Single mutations in a minibinder against a Marinobacter FHA domain-containing protein

The target is an FHA domain-containing protein from Marinobacter, and its sequence here, which may cover just one domain, is: MTSFTVGRGEQADVRLNHDTISRLHLRVTLVSPGAYLVEDLGSANGTWLLRDERRFPLTAERLGARDLLLLGDYSIELAQLLDAYQQSAQPARPTPDADSNTRDPFSRYIRSEDGRYVRKPK

The binding site spans strands and adjoining loops, where aromatic side chains and a proline lie among polar and charged residues. The starting design is a helical minibinder of 63 residues: PSLMRVVRETLRLIRRGYSVFQASHIVVEKYFEGRGSLIEKAEFMYRVFMRVKRILRRLGLLQ

Computed backbone of the complex, before any changes:
């Protein structure tokens, strides 16, 4: 498997339910072990790399699994997109908690009034 | 770089078929040409992006 798409729409390989995510938002391509090309697919709210509490624009970049991404205002680690793709490519056992698949477990950052993204307090 | 100069160039790229995000990024990278603080560039990029979206929204051209 060489690439997959991420977005809010039904045609995305990995679907994320957040208002700021485009129907087809970004594509992830395995380039080599541990290295992934992430490409913005013309998203309405942008694809950003979260580093040092700031967003940096990303249109096409090689990333590692531990890099943090923003799809619009929705934050997620690349590893979690990879895991979600693996789950969608194979039959998945239902989780006991029905809302766990609709919840955003990685929304750990909020946007401050000055445009910085900071971790939510515990 | 002047915010409105960058915004105007960004709008030109959008008319050529680039997305708002891609056009904003391309033009901002051109004006910084690899110099300046990464933080300053990223903050300027966001200002350009939001300003272009506001202009397009007022014109009824943003979905």
């Amino acid at each position: 498997m060489t690439s997959f798409t991420v977005g809010r729409g039904e045609q995305a390989d990995v679907r994320l339910n957040h208002d700021t995510i485009s129907r087809l938002h970004l594509r992830v391509t395995l380039v080599s072990p541990g290295a992934y090309l992430v490409e913005d697919l013309g998203s309405a709210n942008g694809t950003w790399l979260l580093r040092d509490e700031r967003r940096f624009p990303l249109t096409a970049e090689r990333l590692g699994a531990r890099d943090l991404l923003l799809l619009g205002d929705y934050s997620i680690e690349l590893a979690q997109l990879l895991d979600a793709y693996q789950q969608s490519a194979q039959p998945a056992r239902p989780t006991p908690d029905a809302d766990s698949n609709t919840r955003d477990p990685f929304s750990r950052y909020i946007r401050s009034e000055d445009g910085r993204y900071v971790r939510k307090p515990k | 770089p002047s915010l409105m100069r960058v915004v105007r160039e960004t709008l030109r790229l959008i008319r050529r078929g680039y997305s708002v995000f891609q056009a904003s990024h391309i033009v901002v990278e051109k004006y910084f040409e690899g110099r300046g603080s990464l933080i300053e560039k990223a903050e300027f990029m966001y200002r350009v992006f939001m300003r272009v979206k506001r202009i397009l929204r007022r014109l009824g051209l943003l979905q």

All structures and effects on binding described here come from computational prediction, and none has been measured in a laboratory.

In the starting complex, Phe21 of the binder's second helix lies against target Asp40, Gly46, Thr47, Trp48, Pro57 and Leu58, with binder Ser19 and His25 making contacts nearby. From the third helix, Met45, Tyr46 and Phe49 gather around target Trp48, and Ala42 rests on target Phe56. The same helix brings Ile39 and Glu43 to target Arg54, and Lys53 to target Asn45. Each variant is compared with the parent sequence, meaning the best design up to that point, and all mutations are in the binder.

The first variant, with tyrosine in place of Phe49, comes out far behind in the prediction. The phenylalanine lies against target Asn45 and Trp48, whereas the tyrosine variant cannot be placed on the target with confidence. Since the only addition is a hydroxyl, this spot may lack either the room or a hydrogen-bonding partner for it.

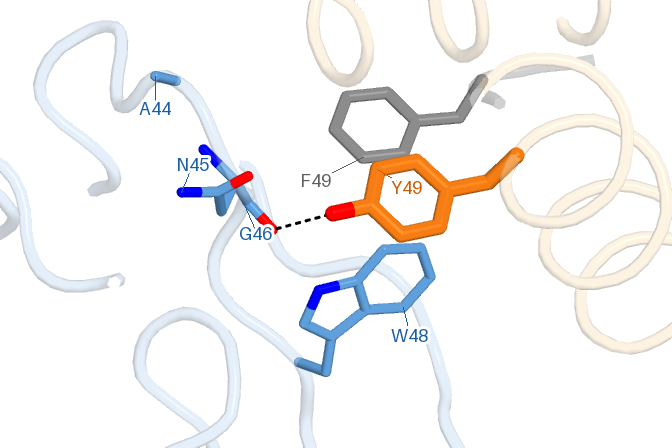
Tyrosine (orange) in place of binder Phe49 (gray), with target Ala44, Asn45, Gly46 and Trp48 in blue. Each close-up shows one of several predicted models, with close polar atoms joined by dashes; the description keeps to bonds found in a majority of the models.

Histidine in place of Phe21 also falls far behind the parent sequence in the prediction. The broad contact of the phenyl ring with the target patch around Trp48 and Pro57 gives way to a complex with no reliable arrangement. Histidine is aromatic but smaller and more polar, and is probably harder to bury there.

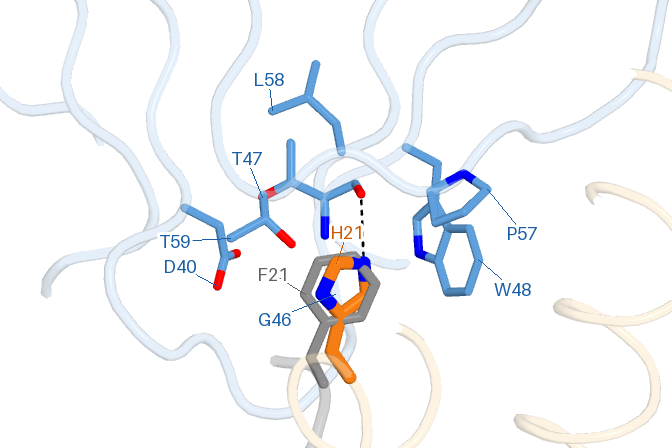
Histidine in place of binder Phe21, among target residues including Asp40, Trp48, Pro57 and Leu58.

With asparagine in place of His25, on the second helix, the variant comes out about level in the prediction, and the parent sequence stands. Asparagine preserves the hydrogen bond to target Thr59 but gives up the histidine's packing against target Pro57. Contacts from binder Ser19 to target Gly42 and from binder Phe21 to target Thr47 also lapse. The ring seems dispensable when a polar group still reaches the threonine.

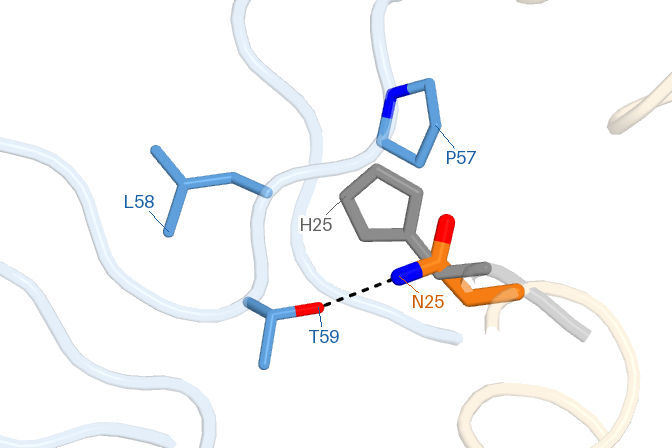
Asparagine in place of binder His25, beside target Pro57, Leu58 and Thr59.

Arginine in place of Lys41, on the third helix, comes out ahead in the prediction and enters the parent sequence. Neither side chain makes a lasting contact with the target, but elsewhere binder Gln22 gains a hydrogen bond to target Asp40. The benefit may be indirect, perhaps through the way the helices settle together, although the contacts do not reveal a mechanism.

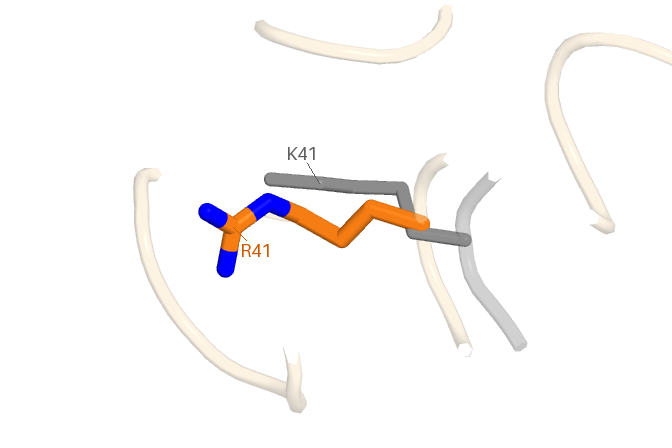
Arginine in place of binder Lys41, with no target residue near enough to be drawn.

The prediction puts arginine in place of Ala42 far behind. The alanine's methyl group sits directly against target Phe56, and with arginine no dependable binding geometry emerges. A long, charged side chain probably cannot fit where the third helix passes so close to the target strand.

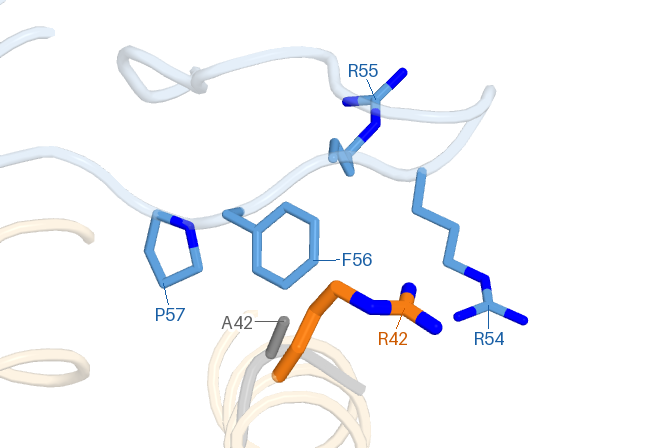
Arginine in place of binder Ala42, with target Arg54, Arg55, Phe56 and Pro57.

A variant with threonine in place of Ser19 comes out behind in the prediction. The serine, in the loop before the second helix, nestles against target Gly42, which threonine only grazes. Binder Gln22 also loses its hydrogen bonds to the side chain and backbone of target Asp40. The added methyl group may hold the binder and target loops apart, disturbing the polar contacts next door.

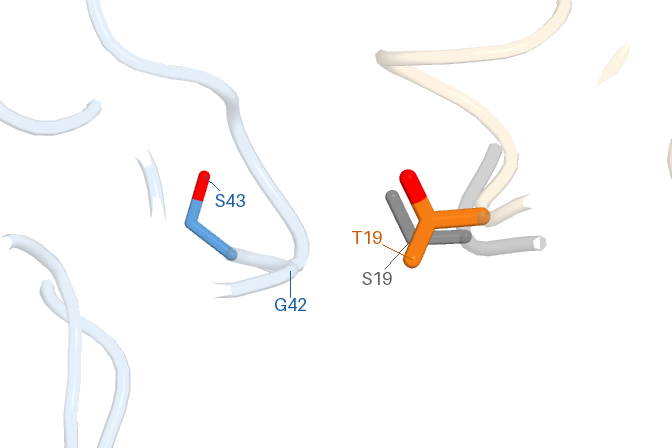
Threonine in place of binder Ser19, near target Gly42 and Ser43.

Arginine in place of Leu38 moves the design ahead in the prediction and is carried forward. The leucine, early in the third helix, makes only glancing contact with target Phe56. Arginine lies against that ring and forms a salt bridge with target Glu61, although it also approaches the like charge of target Arg51. Its long chain and charged tip plausibly gain more than this repulsion costs.

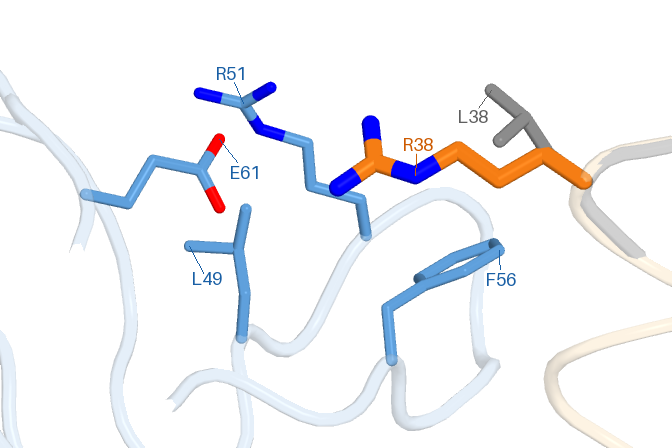
Arginine in place of binder Leu38, with the earlier binder overlaid on the new pose beside target Leu49, Arg51, Phe56 and Glu61.

Serine in place of Ala42 trails the updated parent sequence in the prediction. Both residues pack against target Phe56, so the contacts alone do not explain the difference. One possibility is that the hydroxyl is shielded from water by the aromatic ring without gaining a hydrogen bond in return.

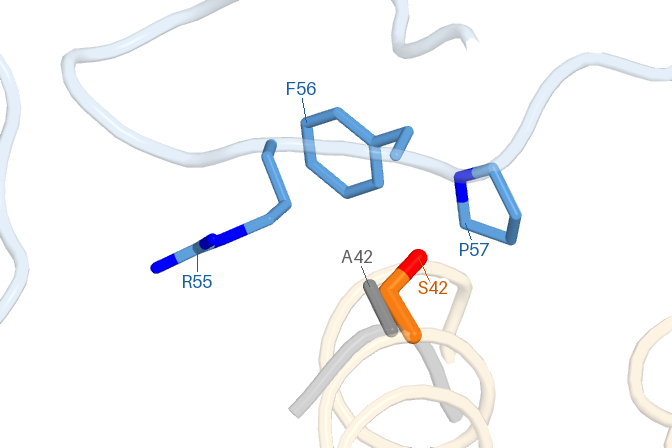
Serine in place of binder Ala42, beside target Arg55, Phe56 and Pro57.

With tyrosine in place of Phe21, the design comes out far behind in the prediction. The new ring still meets target Gly46, Trp48 and Pro57, reaches Asn45, and hydrogen bonds to the target backbone at Thr47 and Leu58. However, the binder shifts, its Ser19 leaves target Gly42, and its Gln22 releases target Asp40. Accommodating the hydroxyl appears to displace the binder, so that new hydrogen bonds come at the expense of the surrounding fit.

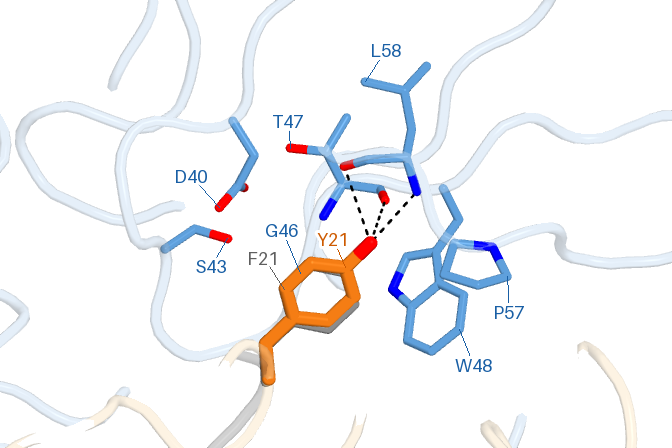
Tyrosine in place of binder Phe21, with the earlier binder overlaid on the new pose among target residues including Asp40, Thr47, Trp48 and Leu58.

Valine in place of Ala42 lands far behind in the prediction. Where alanine fits against target Phe56, valine leaves the placement of the binder uncertain. Because valine is nonpolar, the likely difficulty is its branched bulk, perhaps compounded by its lower preference for helices.

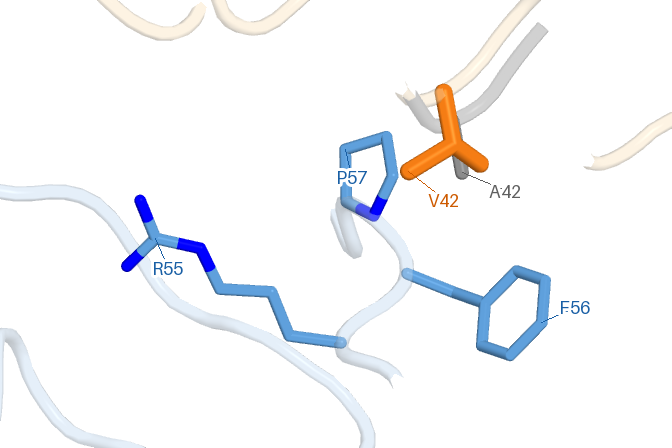
Valine in place of binder Ala42, next to target Arg55, Phe56 and Pro57.

The variant carrying isoleucine in place of Phe21 likewise comes out far behind in the prediction. In the parent sequence, the ring now touches target Thr59 as well as its original neighbors, while isoleucine yields no convincing complex. Hydrophobicity alone seems insufficient, as a branched side chain cannot reproduce a flat aromatic face.

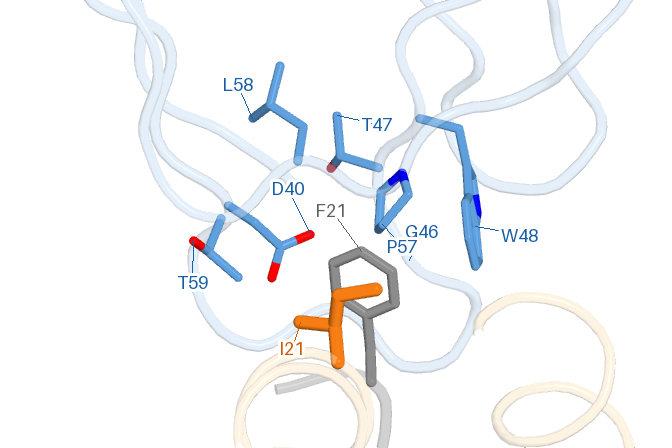
Isoleucine in place of binder Phe21, with target residues including Gly46, Trp48, Pro57 and Thr59.

Proline in place of Val20 comes out ahead in the prediction, joining Arg38 and Arg41 in the parent sequence. Neither valine nor proline engages the target consistently, so the contacts offer no explanation. The position is at the start of the second helix, where proline is often well tolerated, and its restricted backbone may steady the neighboring binder residues Ser19 and Phe21.

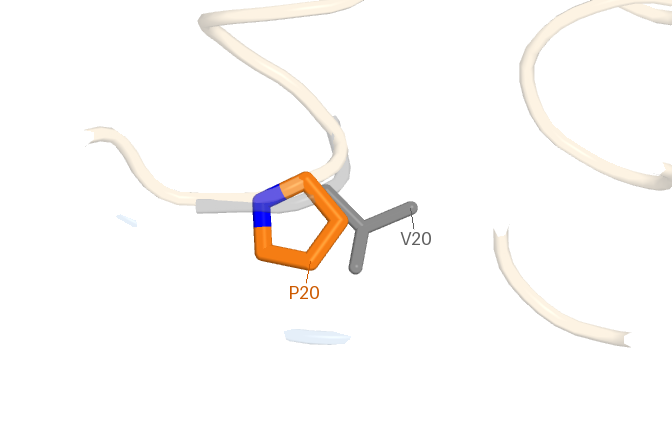
Proline in place of binder Val20, with no target residue close enough to appear.

Methionine in place of Gln22, on the second helix, falls behind in the prediction. The glutamine's hydrogen bonds to the side chain and backbone of target Asp40 are exchanged for packing against target Thr59, and binder His25 loses its hydrogen bond to that threonine. Methionine has a similar reach but no side-chain donor, which suggests that this polar edge is better served by an amide.

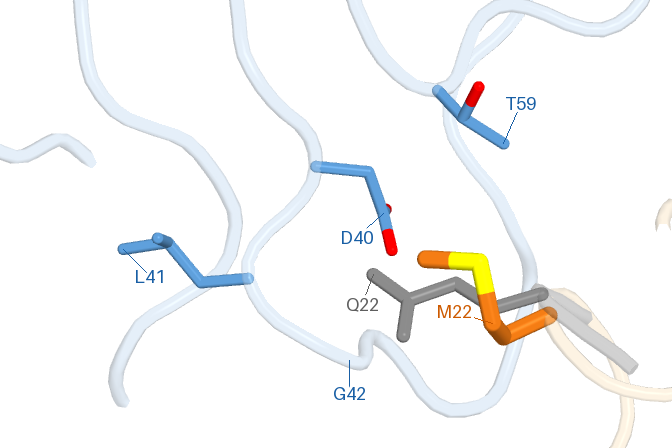
Methionine in place of binder Gln22, with target Asp40, Leu41, Gly42 and Thr59.

In the prediction, methionine in place of Phe49 comes out far behind. It retains the packing on target Asn45 and Trp48, but contacts change elsewhere. Binder Ser19 and Tyr46 gain hydrogen bonds to the backbone of target Ser43 and to target Arg55, respectively, and binder Pro20 meets target Ala44. Meanwhile, the hydrogen bonds from binder Gln22 to target Asp40 and from binder His25 to target Thr59 disappear. A rigid ring may seat the interface in a way that flexible methionine does not.

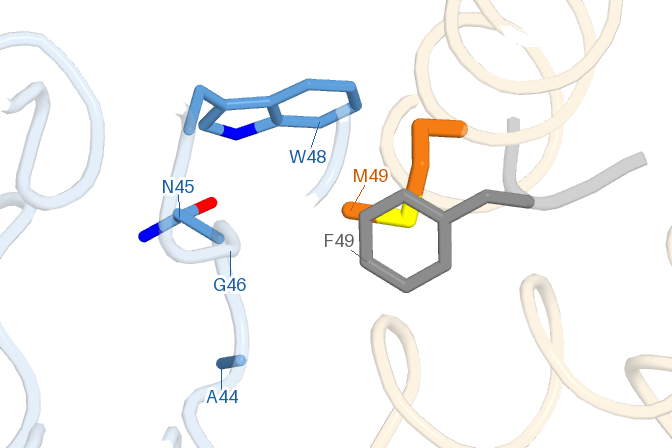
Methionine in place of binder Phe49, beside target Ala44, Asn45, Gly46 and Trp48.

Threonine in place of Phe21 leaves the design far behind in the prediction. No well-defined complex remains once the ring is removed from the target surface around Trp48 and Pro57. Small and partly polar, threonine presumably leaves much of that space unfilled.

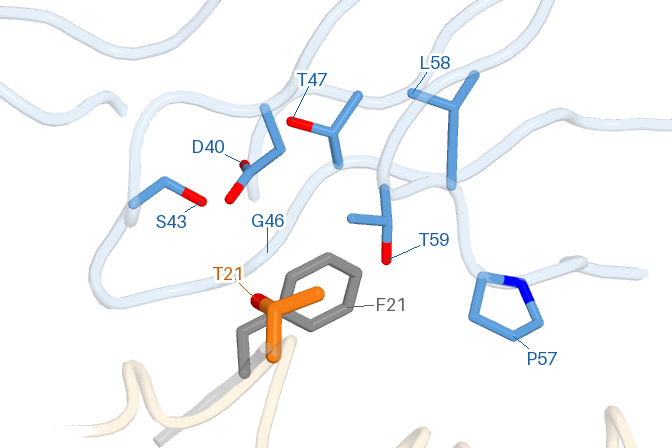
Threonine in place of binder Phe21, among target residues including Asp40, Gly46, Thr47 and Pro57.

Threonine in place of Ser19, now tested in the parent sequence containing Pro20 and Arg38, comes out far behind in the prediction. The serine's packing against target Gly42 is reduced to a light brush with Gly42 and Ser43, and binder Gln22 again loses its hydrogen bonds to target Asp40. The repeated pattern supports the idea that this loop has little room for a branched residue.

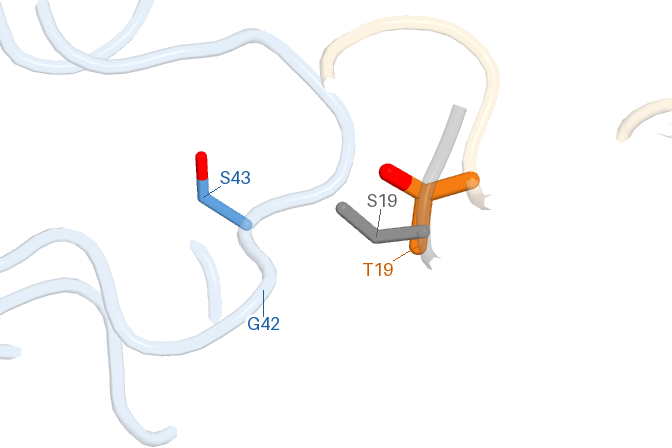
Threonine in place of binder Ser19, alongside target Gly42 and Ser43.

Serine in place of Ala42 is also revisited in the current parent sequence, and it finishes far behind in the prediction. Contact with target Phe56 persists as before. An unsatisfied hydroxyl remains a plausible cost, but the contacts do not show why the setback is larger this time.

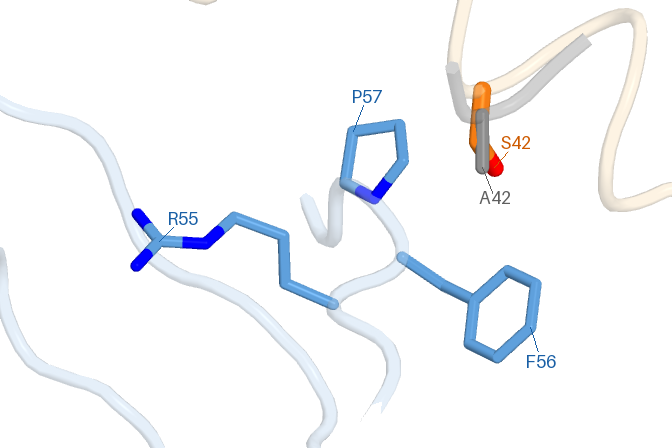
Serine in place of binder Ala42, shown with target Arg55, Phe56 and Pro57.

With methionine in place of Phe21, the variant is far behind in the prediction. Methionine keeps contact with target Asp40, Gly46, Trp48, Pro57 and Leu58, but not Thr47 or Thr59. Binder Phe49, Lys53 and Leu62 gain packing on target Gly46, Asn45 and Ala44, respectively, while binder Ser19 parts from target Gly42 and binder Gln22 loses its hydrogen bonds to target Asp40. The phenyl ring appears both to fill its own site and to position its neighbors.

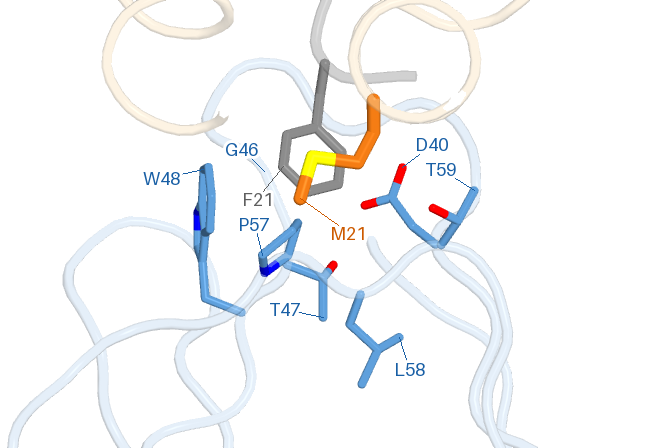
Methionine in place of binder Phe21, with target residues including Asp40, Trp48, Pro57 and Leu58.

Phenylalanine in place of Glu43, on the third helix, comes out behind in the prediction. The glutamate forms a salt bridge with target Arg54, whereas phenylalanine finds no stable partner on the target. Aromatic rings can stack against arginine, but here the mutation seems simply to forfeit a useful charge pair.

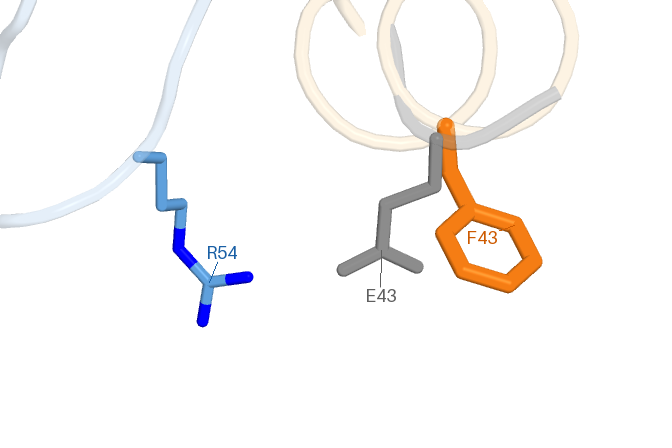
Phenylalanine in place of binder Glu43, near target Arg54.

The best design overall carries proline in place of Val20, arginine in place of Leu38 and arginine in place of Lys41: PSLMRVVRETLRLIRRGYSPFQASHIVVEKYFEGRGSRIERAEFMYRVFMRVKRILRRLGLLQ

It comes out far ahead of the starting design in the prediction, and its interface is modelled with confidence. Of the mutated residues, only Arg38 contacts the target steadily. It still lies against target Phe56, although its earlier salt bridge to target Glu61 is not evident in this complex. Binder Tyr46 additionally forms a hydrogen bond to target Arg111.

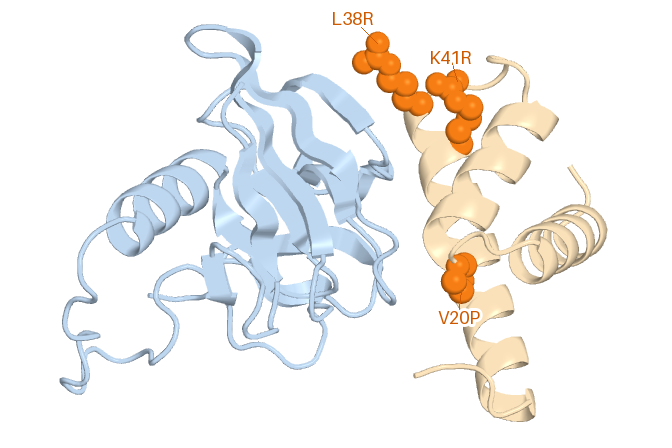
The whole final complex, with the target in pale blue, the binder in pale orange and the side chains that differ from the start as orange spheres.

Against this target, the predictions favor a closely fitted nonpolar core over Trp48, Phe56 and Pro57. On the binder, that means phenylalanine at position 21, where aliphatic, polar and other aromatic replacements all fall far behind, and phenylalanine over tyrosine or methionine at position 49. Position 42 favors a small, nonpolar alanine against target Phe56, with added bulk or a hydroxyl best avoided. Binder Ile39, Met45, Tyr46 and Lys53 also line the interface, but their preferences are untested.

Around this core, the predictions favor a compact serine at binder position 19 against target Gly42, glutamine at 22 to hydrogen bond with target Asp40, histidine or asparagine at 25 for target Thr59, and glutamate at 43 opposite target Arg54. Arginine is preferred to leucine at binder position 38, while Pro20 and Arg41 appear to help indirectly. Mutations that pull binder Gln22 away from target Asp40 are consistently disfavored, even when they create new contacts elsewhere.